The target is a CarD family transcriptional regulator from Myxococcota.

Target sequence: MLRVLGKDMTLMVPMSNADSVGLRNLITNEQVEEVYEVLRKRGEKISTATWNRRHREYMDKIRTGSLAKIATVLRDLYLLRGDKDLSYGERNMLETARALLIQELALVKEKTEDEVEKEIEAMFT

Starting minibinder sequence: SSVIEEFVRRLRSKSASEELRRFIRRLLERLERGEISPEEARRAYREYVRRNNLSPRDVRVLVVEFGGSVVFKLVIDGRAEVAVIRRRRRSQ

Structure prediction before any mutation:
């Protein structure tokens, strides 16, 4: 039973739960720059996998709550938008990833969500 | 569901009162059952925040619907967590 093992792990619960369960701290200003570096990165190939496979991979990244991983999703979809019209599913995913990033970035940067959105969109003109 | 139970369990911040945790649980359950829309959930949350004199800067919620799922993000006490919940259709 995990709880039998977990009695010693329960005594250390704050750290192990932080690894598998629990709230994380908001990103730091240094991490904001890392997120922006991910958004600016070019030269990576956009996956040619089916939408069903890409959707699963993107949702896995969103589930992590990691802004850096969510930024890769947003970058992929913004770059794809430059090559073709996005499907409804792709556009909805883009909007979701963007909203998740903007909410936290705006809070950490002490800017409005509109200001942060414009900063990000300018990277993909 | 187990996603909602896990999310609520993670709300162990001193700023996340038992009352807030119960409210979030009910909100997520209603979203999952298709009883409220994301817009209705956002409105209910804003009213909760106002009635309880919480600062929007201290507690933030993002609710976004994507396909058959809802992405729910909570920022509280300088911390964040995300849940992805599959919604049931009302007209099944």
């Amino acid at each position: 039973m995990l709880r039998v093992l977990g009695k010693d792990m329960t005594l250390m619960v704050p750290m192990s739960n932080a690894d598998s369960v629990g709230l994380r701290n908001l990103i730091t200003n240094e991490q904001v720059e890392e997120v922006y570096e991910v958004l600016r990165k070019r030269g990576e190939k956009i996956s040619t996998a089916t939408w069903n496979r890409r959707h699963r991979e993107y949702m896995d990244k969103i589930r992590t709550g990691s802004l850096a991983k969510i930024a890769t999703v947003l970058r992929d979809l913004y770059l794809l938008r430059g090559d073709k019209d996005l499907s409804y599913g792709e556009r909805n995913m883009l909007e979701t990833a963007r909203a998740l990033l903007i909410q936290e970035l705006a809070l950490v940067k002490e800017k409005t969500e509109d200001e942060v959105e414009k900063e990000i969109e300018a990277m993909f003109t | 569901s187990s996603v909602i139970e896990e999310f609520v369990r993670r709300l162990r911040s001193k700023s996340a009162s038992e009352e807030l945790r119960r409210f979030i649980r009910r909100l997520l359950e209603r979203l999952e059952r298709g009883e409220i829309s994301p817009e209705e959930a956002r409105r209910a949350y804003r009213e909760y925040v106002r009635r309880n004199n919480l600062s929007p800067r201290d507690v933030r919620v993002l609710v976004v619907e994507f396909g058959g799922s809802v992405v729910f993000k909570l920022v509280i006490d300088g911390r964040a967590e995300v849940a992805v919940i599959r919604r049931r259709r009302r007209s099944q």

None of these binders has been made or tested, so every structure and binding effect described here is a prediction.

## Design 1: E65H

E65H is evaluated for its predicted effect on binding, and the call is unfavorable. Glu65, in the binder's first strand, only grazes the target's Asn92, yet with histidine the binder cannot be placed reliably. So marginal a contact does not explain the result, and the starting design remains the running best.

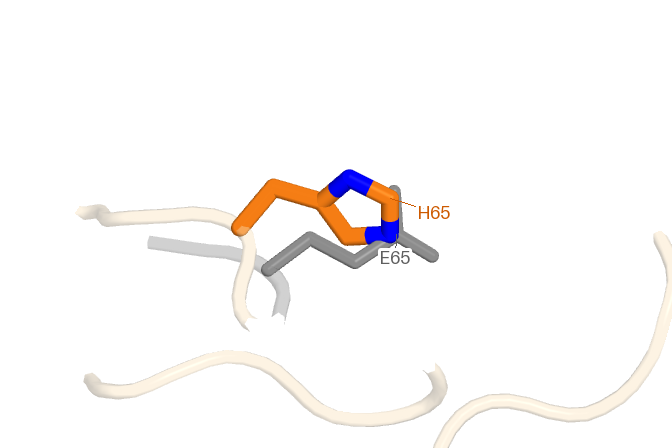
E65H, with no target residue near enough to draw; close-ups show old side chains in gray, new ones in orange and target residues in blue. Dashes in these pictures mark polar contacts in a single prediction; the text goes by what most predictions agree on, which may be fewer bonds.

## Design 2: V84G

If V84G is made, the binder is expected to bind much worse. Val84, in the third strand, rests against the target's Met59 and Arg63, whereas the glycine variant has no dependable binding position. Glycine removes the side chain and may also loosen the strand, so valine stays.

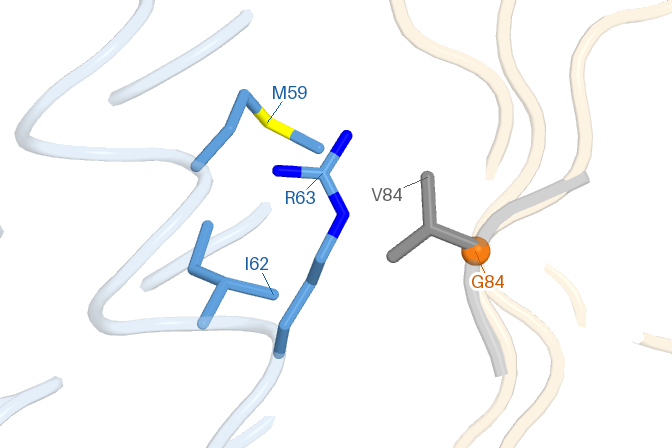
V84G, overlaid on the earlier pose, beside target Met59, Ile62 and Arg63.

## Design 3: R12T and A80D

With R12T and A80D, the binder is predicted to be far poorer than the running best. Its loop residue Arg12 has no lasting target contact, but Ala80, in the third strand, forms a backbone-to-backbone hydrogen bond with the target's Arg24. The variant's placement is uncertain. A charged side chain may disturb this close backbone pairing, although the two rejected mutations cannot be judged separately.

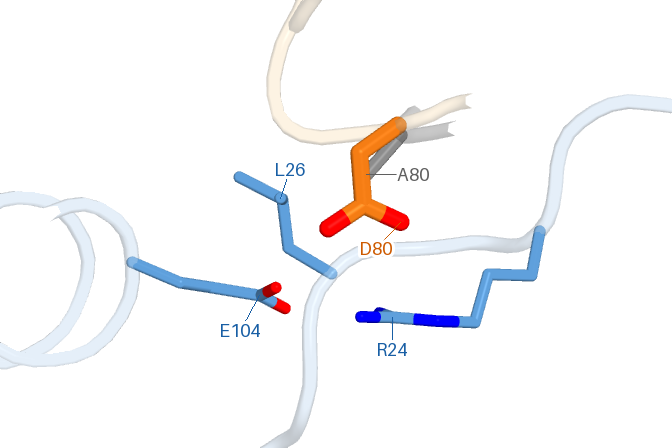
A80D, overlaid on the earlier pose, beside target Arg24, Leu26 and Glu104.

## Design 4: L62Y

The computed effect of L62Y on binding is strongly unfavorable. The binder's Leu62, in the first strand, lies against Ala99 and Leu100 of a target helix, and tyrosine leaves no well-defined complex. This nonpolar patch may suit leucine better than a bulky ring with a polar tip. Leucine is retained.

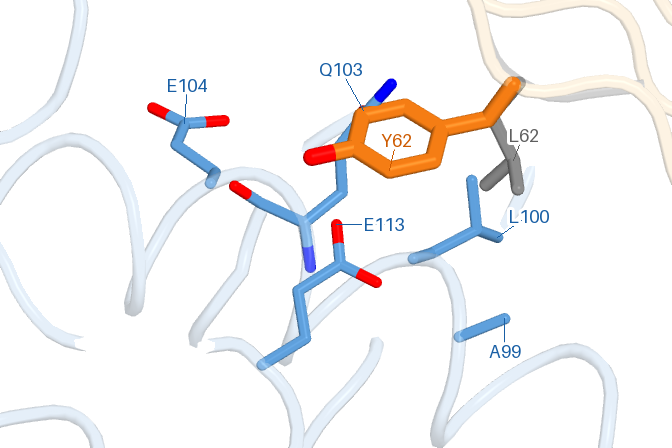
L62Y, overlaid on the earlier pose, near target Ala99, Leu100 and Gln103.

## Design 5: K73L

If K73L is made, predicted binding becomes much worse. Lys73, in the binder's second strand, forms a salt bridge with the target's Glu104, hydrogen-bonds to the Leu100 backbone and packs against Leu100 and Gln103. The leucine variant cannot be positioned with confidence. Leucine can make neither polar interaction, which probably outweighs any relief from removing a positive charge near the target's Arg24. Lysine stays.

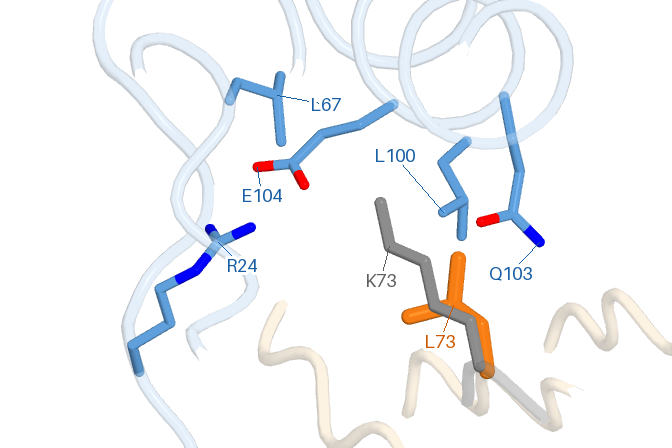
K73L, overlaid on the earlier pose, among target Arg24, Leu100, Gln103 and Glu104.

## Design 6: V64L

V64L likely gives a far better binder than the running best, according to the prediction. Val64, in the first strand, contacts only the target's Thr96. Leucine keeps that contact and also reaches Ala99 and Leu100, so its extra length appears to cover more of the helix's nonpolar face. This design becomes the running best.

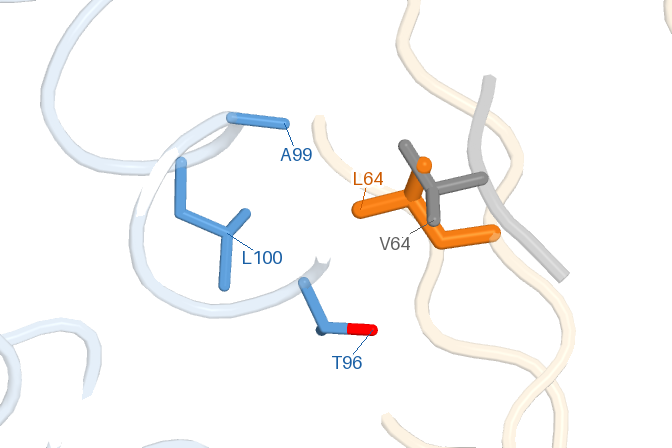
V64L against target Thr96, Ala99 and Leu100.

## Design 7: D58L

D58L is assessed for its effect on binding, and the predicted call is unfavorable. Neither aspartate nor leucine at this binder loop position touches the target consistently, although the binder shifts in the complex. Direct contacts do not account for the loss, and the mutation is dropped.

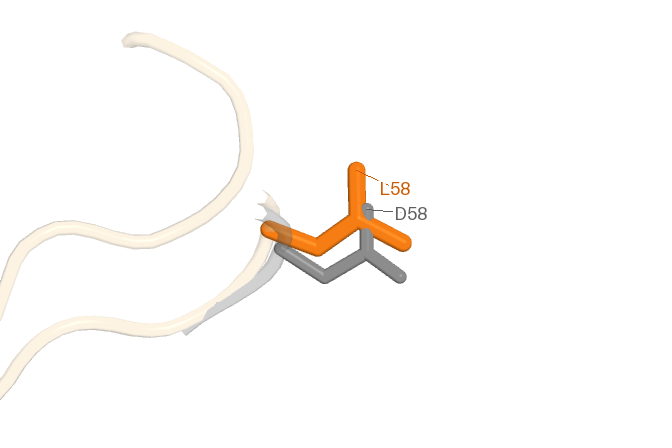
D58L, with the old binder overlaid on the new pose and no target residue close enough to draw.

## Design 8: F66L

If F66L is made, the binder is expected to bind better. In the running best, Phe66 of the first strand contacts the target's His55, Met59, Asn92 and Met93. Leucine gives up His55, keeps the others and adds Thr96, suggesting that it fits this partly nonpolar site more comfortably than a rigid ring. F66L is carried forward with V64L.

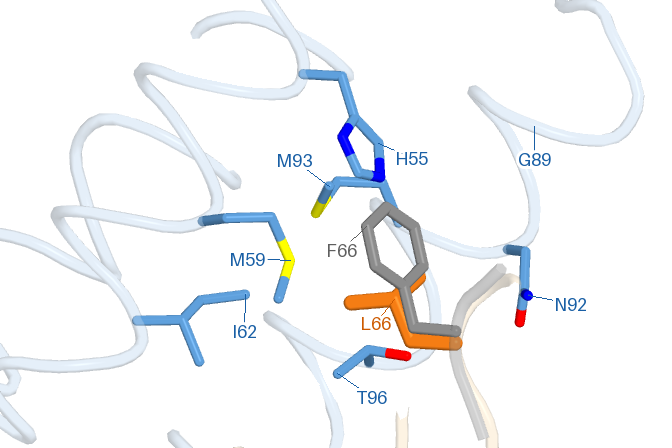
F66L among target His55, Met59, Asn92, Met93 and Thr96.

## Design 9: A80Q and V84R

A80Q with V84R is predicted to give a much poorer binder than the running best. Both lie in the third strand, where Ala80 pairs with the backbone of the target's Arg24 and Val84 meets its Met59 and Arg63. No reliable complex emerges. Glutamine could crowd the backbone pairing, and arginine could repel Arg63, but neither effect is isolated. Both mutations are discarded.

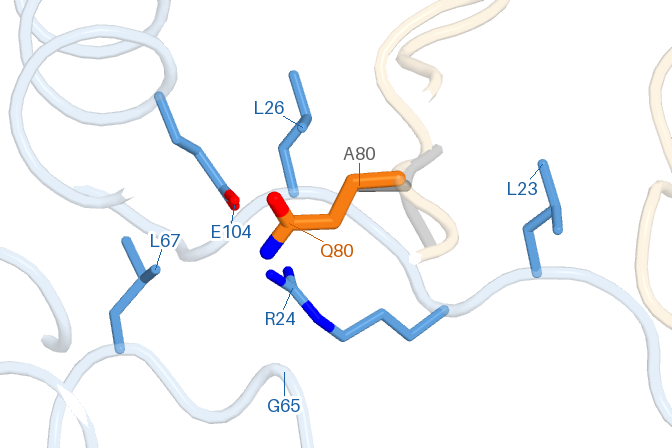
A80Q, overlaid on the earlier pose, near target Leu23, Arg24 and Leu26.

## Design 10: L66R

For L66R, the computed call on binding is strongly unfavorable. The binder's Leu66 nestles among the target's Met59, Asn92, Met93 and Thr96, while the arginine variant finds no clear placement. A long, charged side chain is probably hard to accommodate beside the methionines, and leucine is kept.

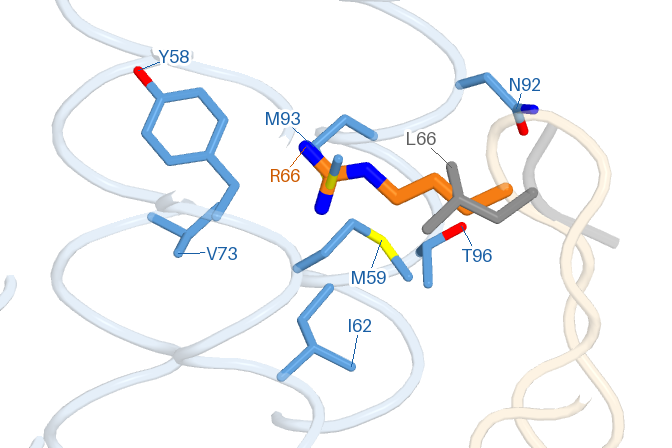
L66R, overlaid on the earlier pose, among target Met59, Asn92, Met93 and Thr96.

## Design 11: G67T and V84W

If G67T and V84W are made, the binder is predicted to bind far worse. Its loop residue Gly67 scarcely reaches the target's Asn92, whereas threonine packs against and hydrogen-bonds to His55. Trp84 adds the target's Ile62 to valine's contacts with Met59 and Arg63.

However, the binder shifts. Its Val75 gains the target's Leu107, but its Val71, in the second strand, loses Ile62, Thr96 and Leu100. The new contacts seem to cost central packing, though neither mutation can be singled out. Neither is kept.

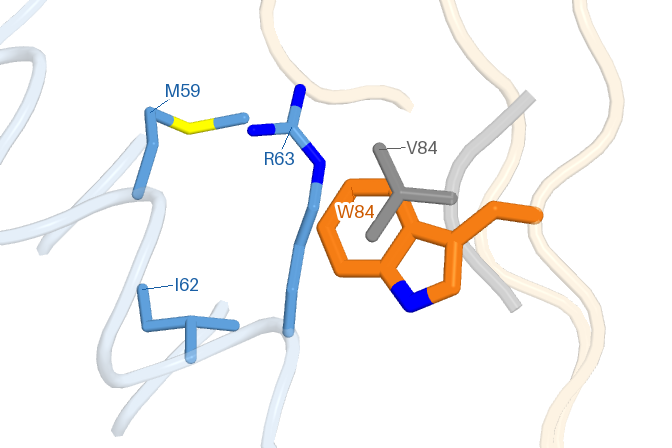
V84W beside target Met59, Ile62 and Arg63.

## Design 12: L66S

L66S in the binder is predicted to be on par with the running best. Serine trades leucine's packing for a hydrogen bond to the target's His55. Meanwhile, the binder's Val71 exchanges the target's Thr96 for Met59, and its Val75 gains Leu107. These changes may offset one another, implying that position 66 need not be hydrophobic. With no clear gain, leucine stays.

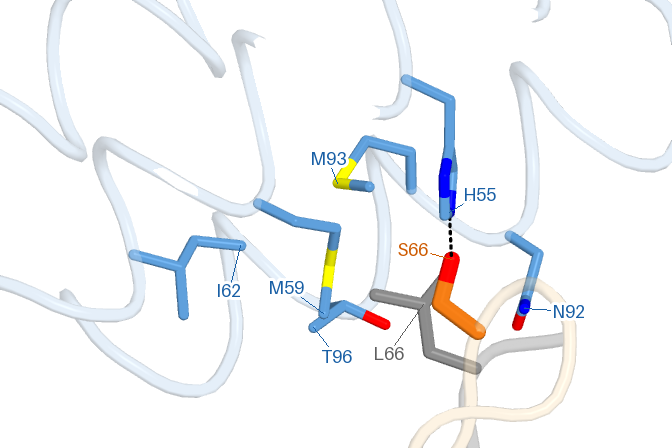
L66S near target His55, Met59, Asn92 and Met93.

## Design 13: R10K and V75I

R10K and V75I are evaluated together, and the predicted effect on binding is favorable. Lys10, in the binder's first helix, touches the target's Gly22 as arginine did. In the second strand, Val75 contacts only the target's Leu26, while isoleucine also reaches Gln103, Glu104 and Leu107.

The improvement comes despite lost contacts between binder Leu11 and target Leu23, binder Val71 and target Thr96, and binder Val84 and target Met59. Isoleucine's wider reach is a plausible cause, but neither mutation is tried alone. Both join the running best.

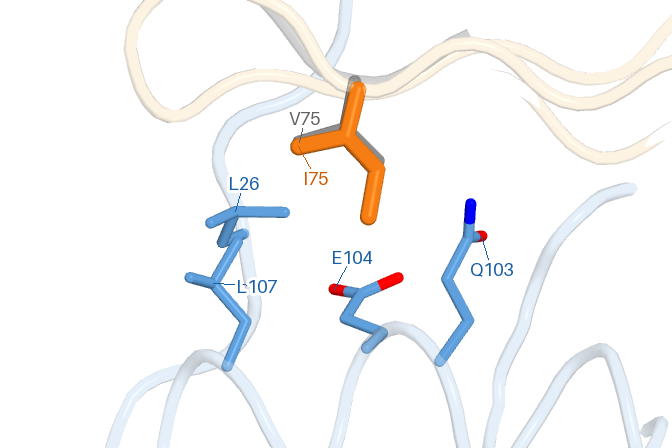
V75I against target Leu26, Gln103, Glu104 and Leu107.

## Design 14: V61R

If V61R is made, binding is expected to be much worse. Val61, in the binder's first strand, only brushes the target's Gln103, yet arginine leaves the arrangement of the complex uncertain. That faint contact does not explain the loss; valine may instead support the binder's own fold. It is retained.

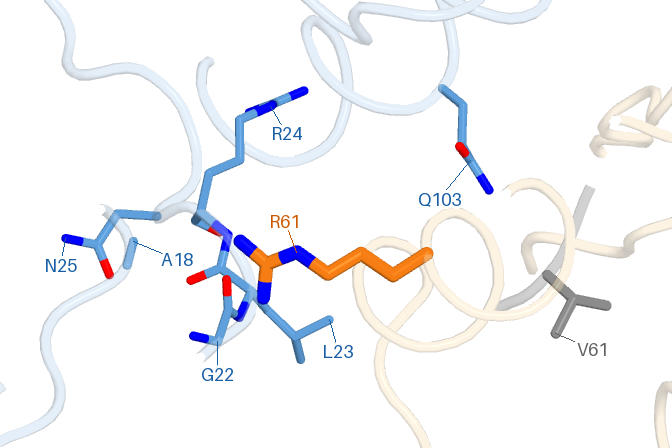
V61R, overlaid on the earlier pose, near target Leu23, Arg24 and Gln103.

## Design 15: K73R

K73R likely matches the running best in predicted binding. Arginine preserves lysine's salt bridge to the target's Glu104, its packing and hydrogen bond with Leu100, and its proximity to Arg24. It adds a hydrogen bond to Gln103, but the binder's Leu64 loses the target's Ala99 and Leu100. Either long, positive side chain appears to serve here, and lysine remains.

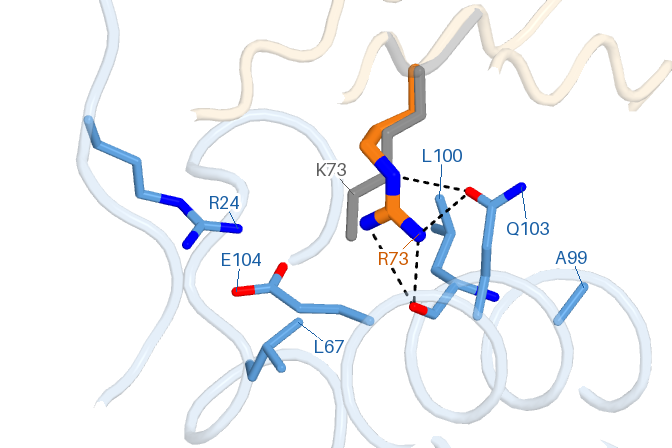
K73R among target Arg24, Leu100, Gln103 and Glu104.

## Design 16: L11F and R79A

The computed call for L11F with R79A is unfavorable. In a binder loop, Phe11 packs against the target's Leu23, which leucine hardly reaches. In the third strand, Ala79 keeps Leu23 but loses arginine's packing against the target's Arg24 and its hydrogen bond to Asn25. The binder's Val71 and Val84 regain the target's Thr96 and Met59, respectively. The losses at position 79 may outweigh these gains, although Phe11 could also contribute. The pair is dropped.

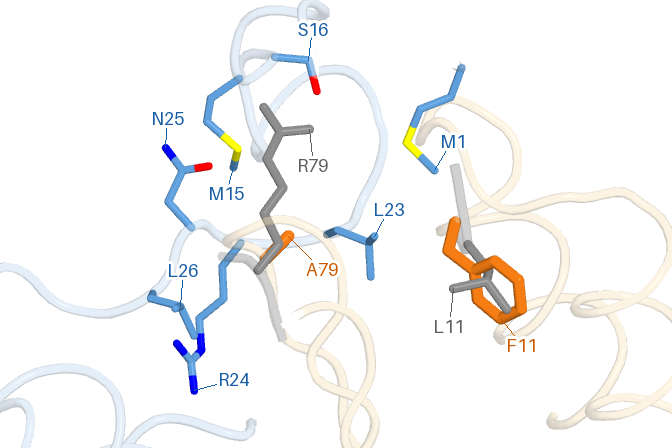
R79A and L11F near target Leu23, Arg24 and Asn25.

## Design 17: R79F and V84F

If R79F and V84F are made, the binder is predicted to bind far worse. Phe79 touches the target's Leu23 and Asn25, but lacks arginine's Arg24 contact and hydrogen bond to Asn25. Phe84 reaches the target's Met59 and Ile62 as well as Arg63, valine's sole partner in the running best.

The binder shifts, its Glu65 loses a backbone hydrogen bond to the target's Asn92, and its Val71 loses the target's Ile62. As with Trp84, a large ring may displace Val71, but both cases include a second mutation. Neither change is kept.

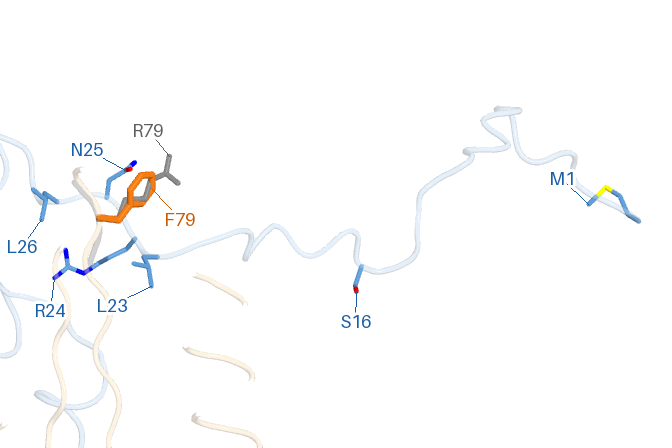
R79F beside target Leu23, Arg24 and Asn25.

## Design 18: R79K

With R79K, the binder is expected to be about level with the running best. Lysine reproduces arginine's packing against the target's Leu23 and Arg24 and its hydrogen bond to Asn25. A long side chain with a hydrogen-bond donor at its tip seems sufficient. Arginine stays.

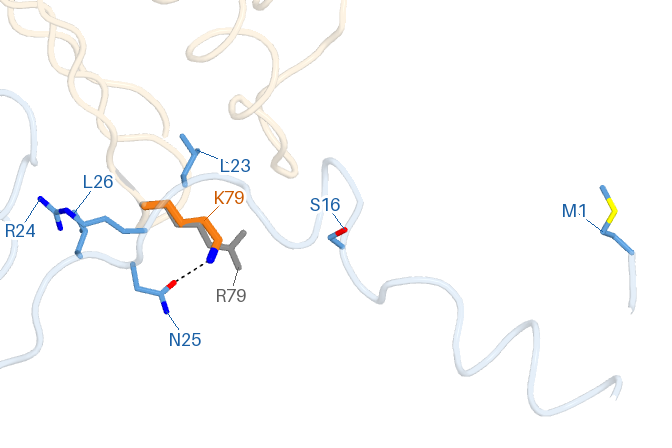
R79K beside target Leu23, Arg24 and Asn25.

## Design 19: L62D

L62D is evaluated for its effect on binding, and the prediction is unfavorable. The binder's Leu62 now packs against the target's Ala99, Leu100 and Gln103, whereas aspartate only skims Ala99 and Gln103. The binder's Lys73 gains contact with Gln103, apparently too little compensation. Like tyrosine, the short, charged aspartate seems a poorer match for this patch than leucine, which is retained.

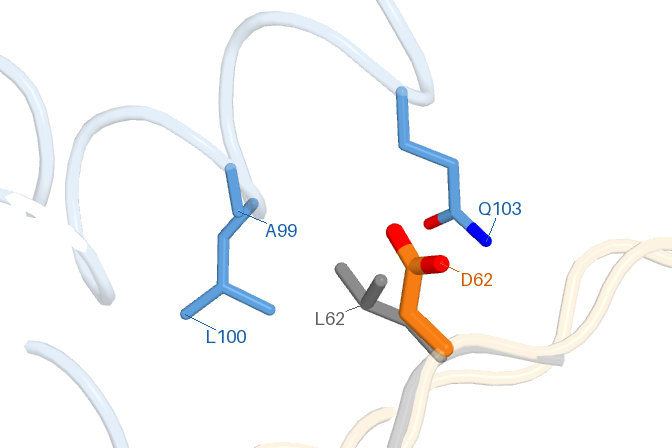
L62D near target Ala99, Leu100 and Gln103.

## What the target wants from a binder

The overall best is design 13, which carries R10K, V64L, F66L and V75I. It has a confidently modelled interface and is predicted to bind far better than the starting design.

Final sequence: SSVIEEFVRKLRSKSASEELRRFIRRLLERLERGEISPEEARRAYREYVRRNNLSPRDVRVLVLELGGSVVFKLIIDGRAEVAVIRRRRRSQ

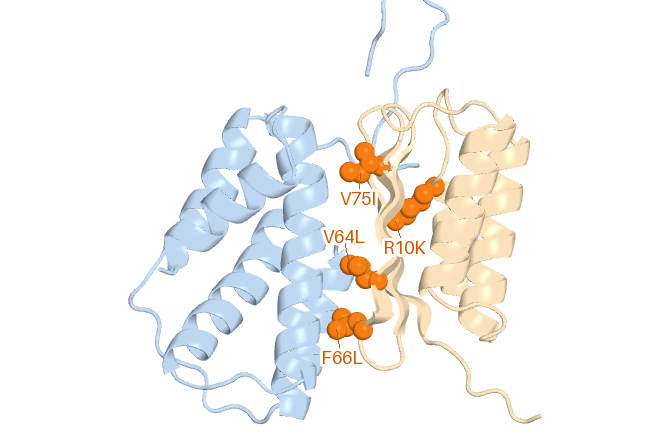
The final complex, with the target in pale blue, the binder in pale orange and side chains that differ from the start as orange spheres.

The predictions favor medium-sized aliphatic side chains along the target's helical surface from Asn92 to Leu107. The binder's Leu62, Leu64, Leu66, Val71 and Ile75 supply this packing, although serine is tolerated at position 66. Binder position 73 favors lysine or arginine, able to reach the target's Glu104 and Leu100 backbone.

Along the target's loop from Leu23 to Leu26, the binder's Gly78 and Ala80 provide backbone hydrogen bonds, and position 79 suits arginine or lysine bonding to Asn25. Every design that replaces Ala80 or Val84 fares much worse, so the predictions favor keeping both, though only V84G is tried alone.

They disfavor tyrosine or aspartate at binder position 62, arginine at 66 and leucine at 73. They also argue against D58L, V61R and E65H, even though the original side chains have little or no target contact. Added contacts are not enough in themselves: designs that gain them while shifting the binder and losing central packing are predicted to bind much worse.